# Nanobody designs against a YhcH/YjgK/YiaL family protein

Target, a YhcH/YjgK/YiaL family protein from Bacilli: MIIDAIANLSHYTKLFPTIPEALETMNSIEHQELGKKYFFKGGYFFFQEGATKPIEEAQFEAHRKYADLQIVLKGEEYIAWNKLTDLTEVLPYDSEKDVQKFVGQNTHKMKISEGMAYICFPWDGHQAVFHVDQPLHFMKAVIKLELNTK

Starting design, a nanobody: QVQLVETGGGLVQAGGSLRLSCVASGGTSSIFNMGWFRQAPGKERDFVAGILVRAGFTYYQDSVKGRFTISRDNAKNTVYLQMNSLKPEDTAVYYCKANLSPPKPKKQLQGVWGRGTLVTVSS

Predicted starting complex, target first:
């Protein structure tokens, strides 16, 4: 899992060469609409906005088809990470939604604020959109980077 | 209401340089990205270069990479496009665009365009 300032995303473009194309498409949108998928060569993205939920209500997830690059545009959220093999599956992999769900320990958590980004690989168990103390508000771009796009 | 004004276009010889400026005014704190697009005669408007304005992260169309540089002066709310090693195929009207973070949840946002500035590159 990568957690960094957005300014440092240039260090990861060799791993994910379609990041510039995602951002180019993001510049090209005429009308921003929450939850709508915007496709580019190498994946898609959508905007998400709302209030966080209590950590008890958040589940760990993993993806197989896409890596997740998430950019916090406004506000903040918490994420938790765990080694995928240390989590217990509760929902088998859904190939249509590209998601598998888990439960486990969330001891490795960090607040992600405006100007920060994170990248989840298929082996990263991640829990997101939660708060520790009080509900938080966020707006983020969720960028799905297709794996093996060459 | 954000407004964008481009300047710096003109006529230049192939191999020459130009610097375009885009000055943003109004509620500029809501801008999360800015970029340059260009439209050549008889063609679609194409992306040239973009910037995530808070982070300073820049990205480019392949055909201009290494020749063009986008940058921002935060104090002046101005985005620049430095165009070097210009070619006749760079001839176009260049447009500045900004996208905004919504001021309130669930509000739809429309991107903001400038009026454009003409760049002509002669051989």
């Amino acid at each position: 899992m990568i957690i960094d300032a957005i300014a440092n995303l240039s260090h990861y473009t060799k791993l994910f060469p379609t990041i510039p194309e995602a951002l180019e498409t993001m510049n090209s949108i005429e009308h921003q609409e929450l939850g709508k998928k915007y496709f580019f060569k190498g994946g898609y993205f959508f905007f998400q906005e709302g209030a966080t939920k209590p950590i008890e209500e958040a589940q760990f997830e993993a993806h197989r088809k896409y890596a997740d690059l998430q950019i916090v545009l406004k506000g903040e959220e918490y994420i938790a990470w765990n080694k995928l093999t240390d989590l217990t599956e509760v929902l088998p992999y859904d190939s249509e939604k590209d998601v598998q769900k888990f439960v486990g320990q969330n001891t490795h958590k960090m607040k992600i604020s405006e100007g920060m980004a994170y990248i989840c690989f298929p082996w990263d168990g991640h829990q997101a959109v939660f708060h520790v103390d009080q509900p938080l508000h966020f707006m983020k771009a969720v960028i799905k980077l297709e794996l093996n796009t060459k | 209401q954000v407004q964008l004004v481009e300047t710096g276009g003109g006529l230049v010889q192939a191999g020459g340089s130009l610097r375009l400026s885009c000055v943003a005014s109004g509620g500029t704190s809501s801008i999360f990205n800015m970029g340059w697009f260009r439209q050549a005669p008889g063609k679609e408007r194409d992306f040239v270069a973009g910037i995530l304005v808070r982070a300073g992260f820049t990205y480019y169309q392949d055909s201009v990479k290494g020749r063009f540089t986008i940058s921002r002066d935060n104090a002046k709310n101005t985005v620049y496009l430095q165009m070097n090693s210009l070619k006749p195929e760079d001839t176009a009207v260049y447009y500045c665009k900004a996208n905004l973070s919504p001021p309130k949840p669930k509000k739809q946002l429309q991107g903001v365009w400038g009026r454009g500035t003409l760049v002509t590159v002669s051989s």

Every structure and binding effect described here is computed; none has been measured in a laboratory.

## 1. S101A

The starting design serves as the first incumbent, the best design so far. Residues are numbered sequentially along each chain. Binder S101 lies in CDR3 and makes no steady contact with the target. What does the substitution S101A do?

Result: Predicted binding is essentially unchanged, and the incumbent stays. A101 now rests against target M139, a strand residue, but binder W113 loses both its hydrogen bond to target E30 and its packing there. The small nonpolar contact gained may simply offset what is lost.

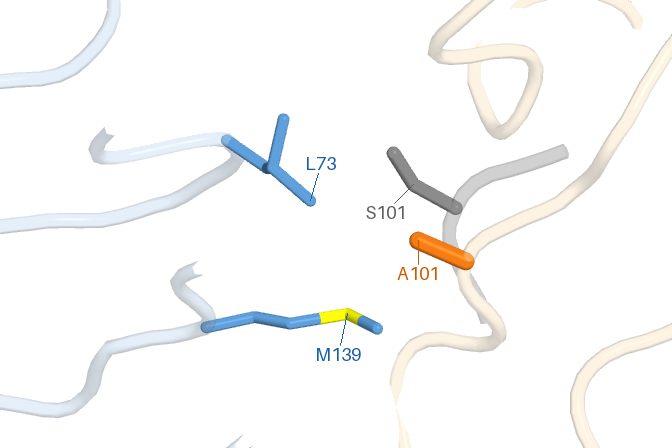
S101A in close-up, with the old side chain gray, the new one orange and target residues L73 and M139 blue. Throughout, dashed lines are the polar contacts of just the one model drawn; the text goes by what most predictions agree on, which may be fewer bonds.

## 2. Y59L

Binder Y59, in CDR2, packs against L23, E24 and N27 on a target helix and also hydrogen-bonds to N27. What follows when Y59L replaces this aromatic, polar-tipped side chain with an aliphatic one?

Result: Predicted binding is sharply reduced, so the incumbent is kept. The model finds no placement of this design that can be trusted, and no new contacts can be read from it. Leucine has neither the ring nor the hydroxyl of tyrosine, and either loss could plausibly contribute.

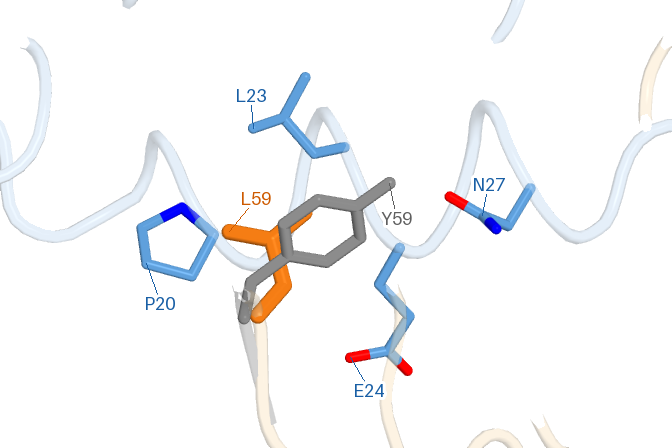
Y59L laid onto the earlier design's pose, with target residues P20, L23, E24 and N27.

## 3. R54F

Binder R54, in CDR2, packs on target E114 and forms a salt bridge with it. The substitution R54F exchanges the positive charge for an aromatic ring. How does the design compare with the incumbent, still the starting design?

Result: The two are predicted to bind about equally well, and the incumbent remains. F54 gives up the salt bridge and packs instead on target I6, L73 and G115. Nonpolar packing probably makes up for the lost charge pairing.

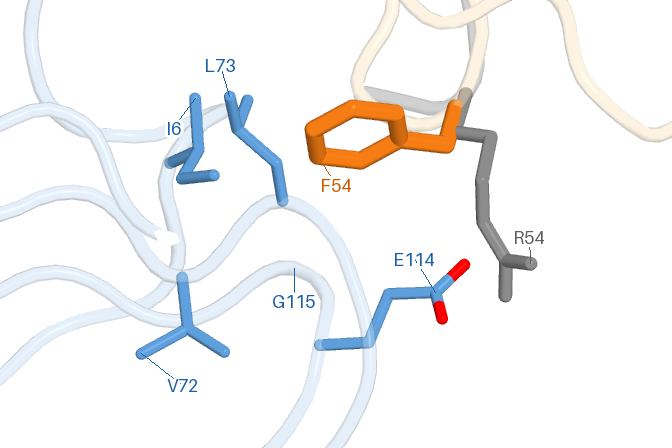
R54F in close-up, with target residues I6, V72, L73, E114 and G115.

## 4. Y59F

This design returns to binder Y59, which touches target L23, E24 and N27 and hydrogen-bonds to N27. Y59F keeps the aromatic ring and removes only the hydroxyl. Is the ring enough?

Result: No; predicted affinity is much lower, and the incumbent is unchanged. Again the model offers no reliable placement. Since phenylalanine differs from tyrosine only by the hydroxyl, the hydrogen bond to N27 is the likeliest loss to matter.

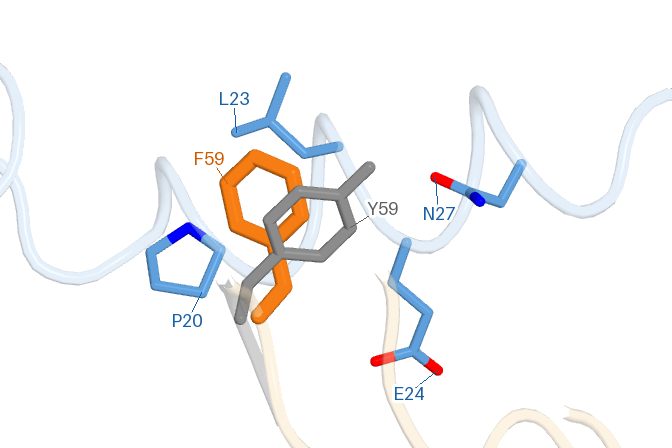
Y59F laid onto the earlier design's pose, with target residues P20, L23, E24 and N27.

## 5. G111Q

Binder G111, in CDR3, has no side chain. Its backbone hydrogen-bonds to the backbone of target E30, in a loop. What is the effect of G111Q, which adds a long polar side chain here?

Result: Predicted binding is sharply reduced, and the incumbent holds its place. The bound arrangement is no longer modelled with any confidence. The bulk of glutamine may be hard to accommodate where the binder backbone meets the target.

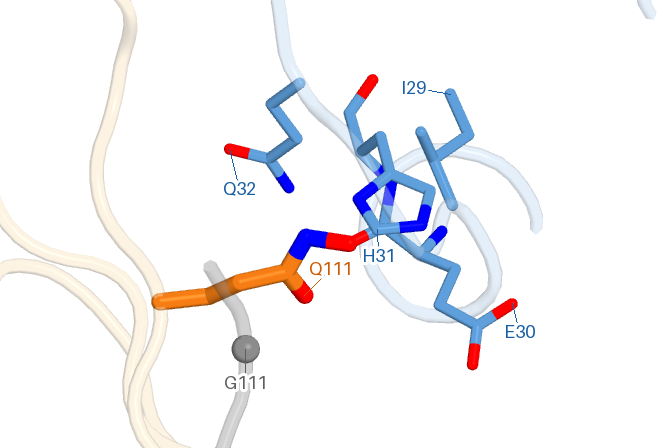
G111Q in close-up, with target residues I29, E30, H31 and Q32.

## 6. A55I/K97Q/Q108L

Three substitutions arrive together. Binder A55, in CDR2, packs on target I6. K97, in CDR3, hydrogen-bonds through its side chain to the backbone of target N27, S28 and I29. Q108, also in CDR3, packs on target H31. Where does the combination leave the design?

Result: Predicted affinity is about the same, so nothing is carried forward. The binder sits in a different pose: I55 packs on target L23, M26 and N27, while Q97 and L108 make no steady contact. New nonpolar packing by I55 might compensate for lost contacts, but the three effects cannot be separated.

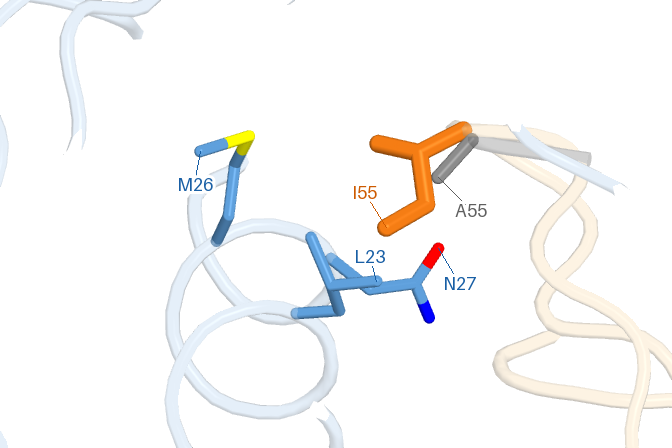
A55I in close-up, with the old binder laid onto the new pose and target residues L23, M26 and N27.

## 7. G111T

Binder G111 is tested again, in the incumbent where its backbone pairs with that of target E30. G111T introduces a side chain smaller than glutamine. How does it fare?

Result: Predicted binding is again sharply reduced, and the incumbent is retained. No dependable pose emerges. With both glutamine and threonine failing in the model, a side chain of any appreciable size appears unwelcome at this position.

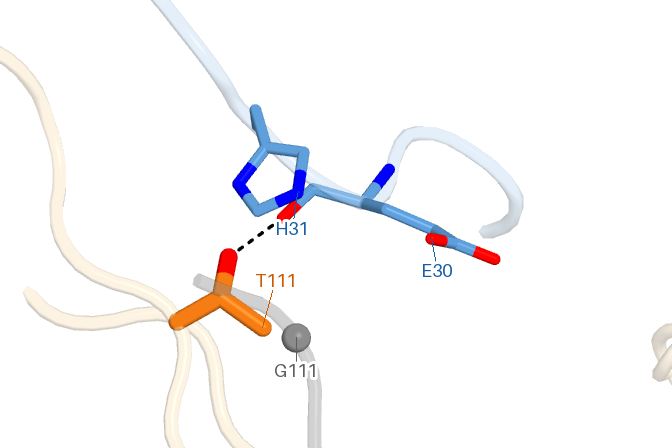
G111T in close-up, with target residues E30 and H31.

## 8. F57I

Binder F57, in CDR2, packs on target A7, L9, S10 and L23, a largely nonpolar patch on the helices. F57I replaces the aromatic ring with a branched aliphatic side chain. What becomes of the interface?

Result: Predicted affinity drops sharply, and the incumbent stands. The model cannot settle on a convincing placement. Isoleucine is still hydrophobic, so hydrophobicity alone does not seem sufficient; the shape of the side chain may matter too.

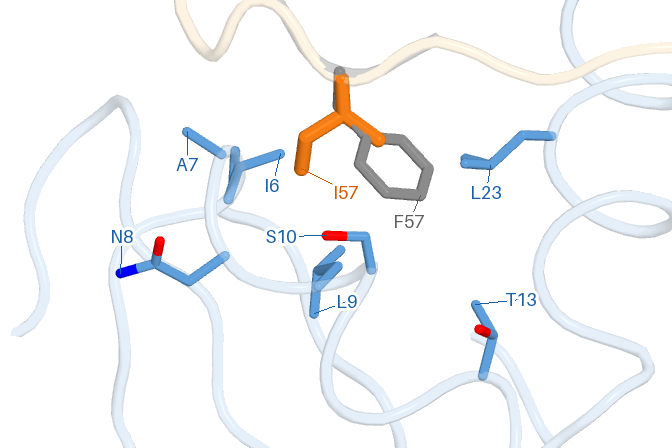
F57I laid onto the earlier design's pose, with target residues I6, A7, N8, L9, S10, T13 and L23.

## 9. N33K

Binder N33, in CDR1, packs on target N27 and hydrogen-bonds to it. N33K substitutes a longer, positively charged side chain. What is the consequence?

Result: Predicted binding is sharply reduced, leaving the incumbent in place. The modelled complex is too uncertain to show what K33 touches. Lysine's added length and charge may both be poorly suited to this spot beside the helix.

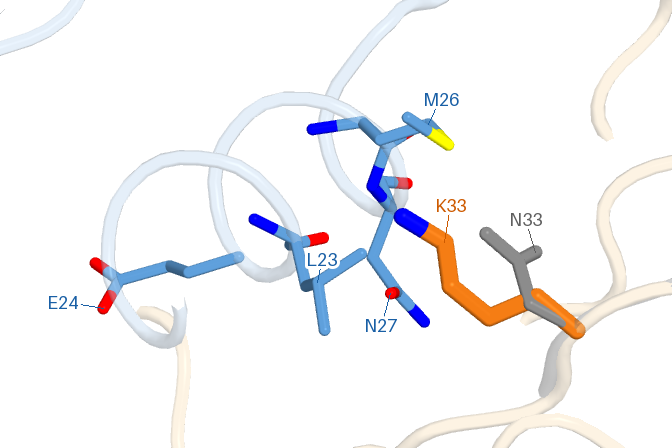
N33K laid onto the earlier design's pose, with target residues L23, E24, M26 and N27.

## 10. K97T

In the incumbent, binder K97 reaches the backbone of target N27, S28 and I29 with hydrogen bonds from its side chain. K97T, made alone, puts a short, uncharged side chain in its place. Does the design hold?

Result: It does not: predicted binding is far weaker, and the incumbent continues. No trustworthy pose is obtained. Threonine is probably too short to make lysine's contacts. The earlier K97Q was tolerated only alongside two other substitutions and in a different pose, so it does not contradict this.

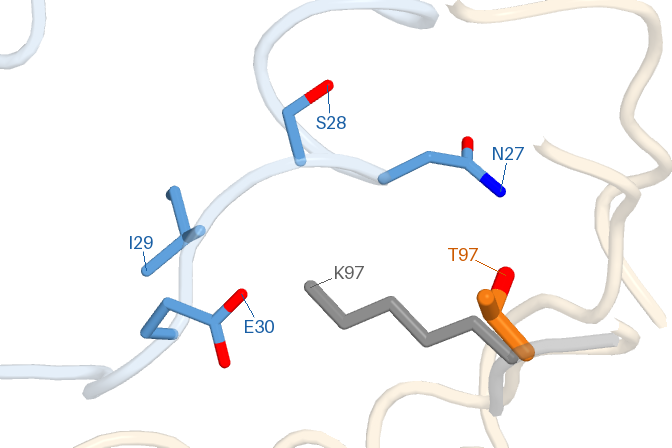
K97T laid onto the earlier design's pose, with target residues N27, S28, I29 and E30.

## 11. S101I

Binder S101, still without a steady target contact in the incumbent, is changed once more. S101I brings a larger hydrophobic side chain than the alanine tried before. How does this design rank?

Result: Predicted binding is greatly improved, and S101I becomes the new incumbent. I101 packs on target M139, while binder N99 and P102 gain packing on target Q32. F32 loses its contact with M26, and W113 its contacts with E30. Alanine also reached M139 without any gain, so the extra hydrophobic bulk of isoleucine is the likely difference.

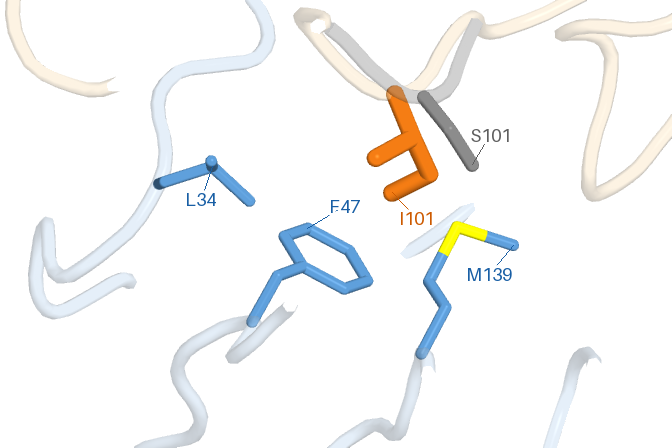
S101I in close-up, with the old binder laid onto the new pose and target residues L34, F47 and M139.

## 12. A55S

From the S101I incumbent, binder A55 in CDR2, which packs on target I6, becomes serine. What does A55S, a small polar replacement, change?

Result: Very little; predicted affinity is about the same, and the substitution is not carried forward. S55 still packs on I6. Elsewhere Q108 gains packing on target E33 and P102 loses its contact with L34. Serine is close to alanine in size, which may explain the neutral outcome.

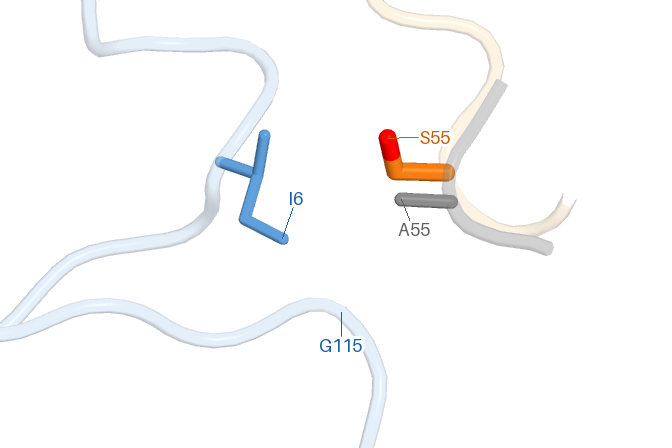
A55S in close-up, with target residues I6 and G115.

## 13. F57L

In the incumbent, binder F57 packs on target I6, A7, L9 and L23. F57L offers another aliphatic side chain at the position where isoleucine was tried in the starting design. What happens this time?

Result: Predicted binding is improved, and the incumbent now carries S101I and F57L. L57 touches the same four target residues, although the backbone hydrogen bond from binder L100 to target Q32 disappears. The contacts do not explain the gain. Leucine branches farther from the backbone than isoleucine, which may help it fit, but the two were tested in different backgrounds.

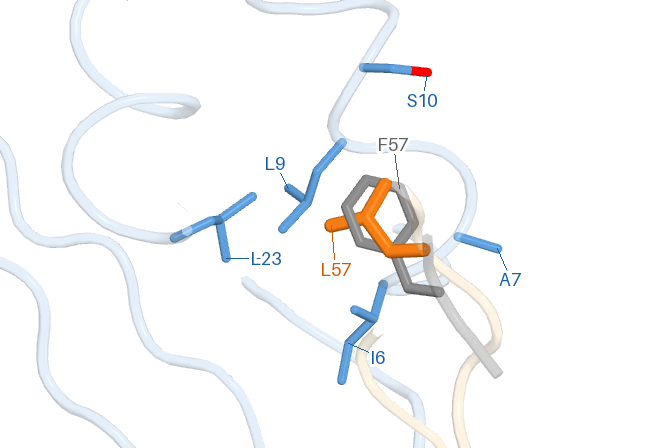
F57L in close-up, with target residues I6, A7, L9, S10 and L23.

## 14. F32L/A55S/Q108A

Again three substitutions come at once. Binder F32, in CDR1, packs on target Q32 and F47; A55 packs on I6; Q108 packs on H31 and E33 and hydrogen-bonds to E33. What is their joint effect?

Result: Predicted affinity is much lower, and the incumbent is kept. None of the three new side chains can be placed reliably. A55S was neutral by itself, so F32L, Q108A or the combination is more suspect; losing the aromatic ring of F32 is one possible cause.

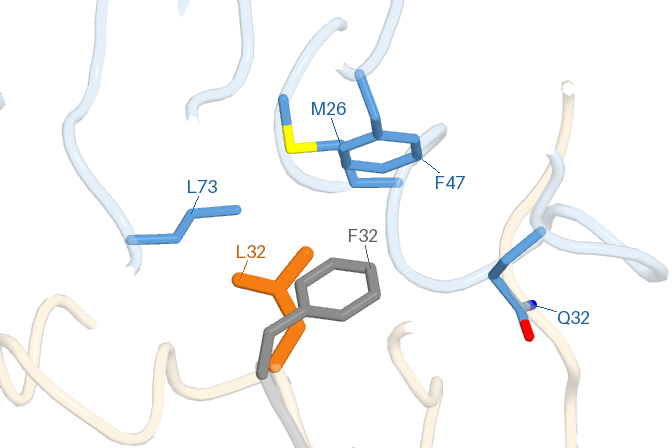
F32L laid onto the earlier design's pose, with target residues M26, Q32, F47 and L73.

## 15. N33L/R54M/L109V

Binder N33 hydrogen-bonds to target N27 and to the backbone of M26, and packs on N27. R54 packs on E114 and forms a salt bridge with it. L109, in CDR3, pairs backbone to backbone with Q32. What do N33L, R54M and L109V do together?

Result: Predicted binding is improved, and all three join S101I and F57L in the incumbent. L33 packs on target M26 and N27, M54 on I6 and G115, and V109 keeps its backbone pairing. F32 regains M26, while M34 loses its backbone hydrogen bond to N27. Added nonpolar contact may help, but no single substitution can claim the gain.

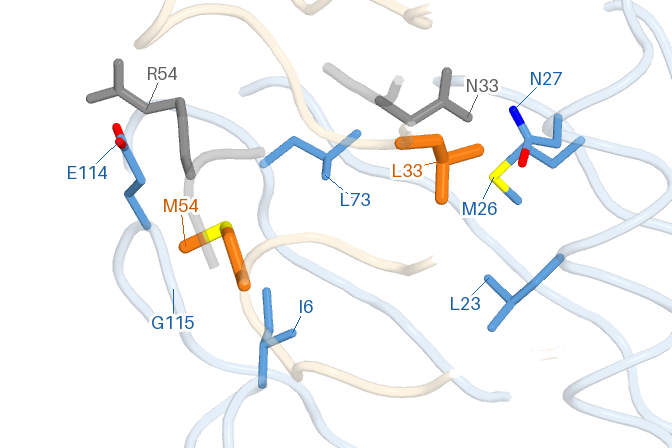
N33L and R54M in close-up, with target residues I6, L23, M26, N27, L73, E114 and G115.

## 16. K107V

Binder K107, in CDR3, forms a backbone-to-backbone hydrogen bond with target L34, in a loop. K107V swaps a long charged side chain for a short hydrophobic one. How does the design respond?

Result: Predicted binding is reduced, and the incumbent remains. The pairing with L34 is gone, and V107 makes only a slight contact with target Q32. Losing that hydrogen bond may account for the decline, although several CDR2 contacts also shift.

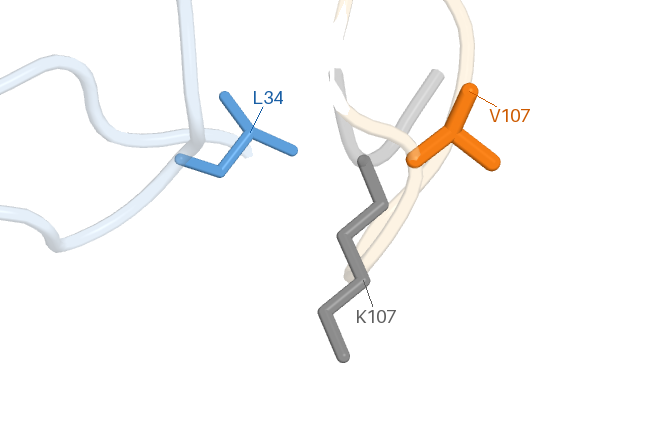
K107V in close-up, with target residue L34.

## 17. Q108A

Binder Q108 packs on target H31 in the incumbent. Q108A, now tested by itself, trims the side chain to a single methyl group. What is the effect?

Result: Predicted affinity is effectively unchanged, so the incumbent stays. A108 still packs on H31. Some neighboring contacts are exchanged: V109 gains packing on F47, while F32 loses its packing on Q32. The longer polar side chain appears dispensable here.

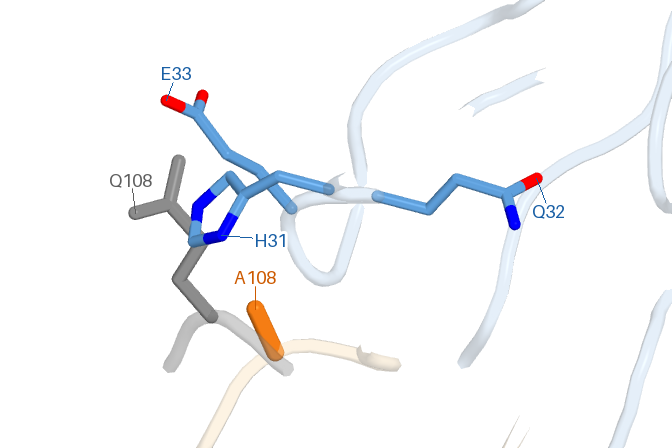
Q108A in close-up, with target residues H31, Q32 and E33.

## 18. P102I

Binder P102, in CDR3, has only slight contact with target K74 and M139. P102I installs a flexible hydrophobic side chain instead of the rigid proline ring. Where does this leave the design?

Result: Predicted binding is reduced, and the incumbent is not replaced. I102 makes no steady contact, and F32 loses its packing on target M26 and Q32. Proline's rigidity may help hold the loop, but the contacts alone do not settle the cause.

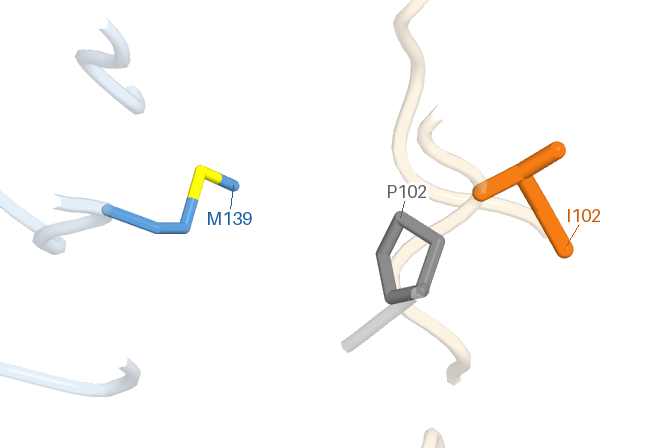
P102I in close-up, with target residue M139.

The best design overall is therefore the incumbent from the fifteenth trial, carrying N33L, R54M, F57L, S101I and L109V. Its predicted binding is far better than that of the starting design.

Final design: QVQLVETGGGLVQAGGSLRLSCVASGGTSSIFLMGWFRQAPGKERDFVAGILVMAGLTYYQDSVKGRFTISRDNAKNTVYLQMNSLKPEDTAVYYCKANLIPPKPKKQVQGVWGRGTLVTVSS

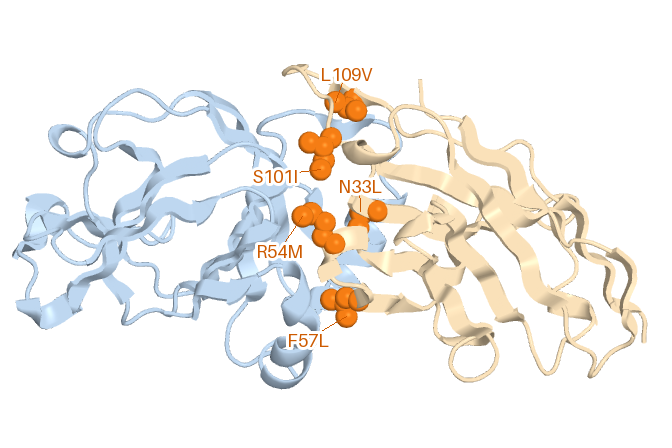
The whole final complex, with the target pale blue, the binder pale orange and the side chains that differ from the start shown as orange spheres.

## What this target wants from a binder

The predictions favor a binder that combines hydrophobic packing with a few well-kept polar contacts. Position 59 calls for tyrosine: its ring packs along the target helix at L23, E24 and N27, and its hydroxyl seems essential, since phenylalanine fails. Position 97 favors lysine, whose side chain reaches the backbone around N27 and I29; threonine fails alone, and glutamine is tolerated only in company and in another pose.

Position 101 favors a sizeable hydrophobic side chain. Isoleucine brings a large predicted gain where alanine brings none, and in the final model it packs on target L73 and K74. Position 57 faces the nonpolar patch around L9 and L23, where leucine does well and isoleucine poorly, though in different backgrounds.

Position 54 does not need its charge: phenylalanine is neutral, and methionine belongs to a successful trio. Leucine at 33 belongs to the same trio, so its own share is unknown, but lysine there is best avoided. Position 111 should stay glycine, with its backbone free to pair with E30. Lysine at 107 and proline at 102 are also worth keeping. Positions 55 and 108 look more forgiving, as small side chains at either are neutral when tested alone. F32 is best left alone until F32L is tested by itself.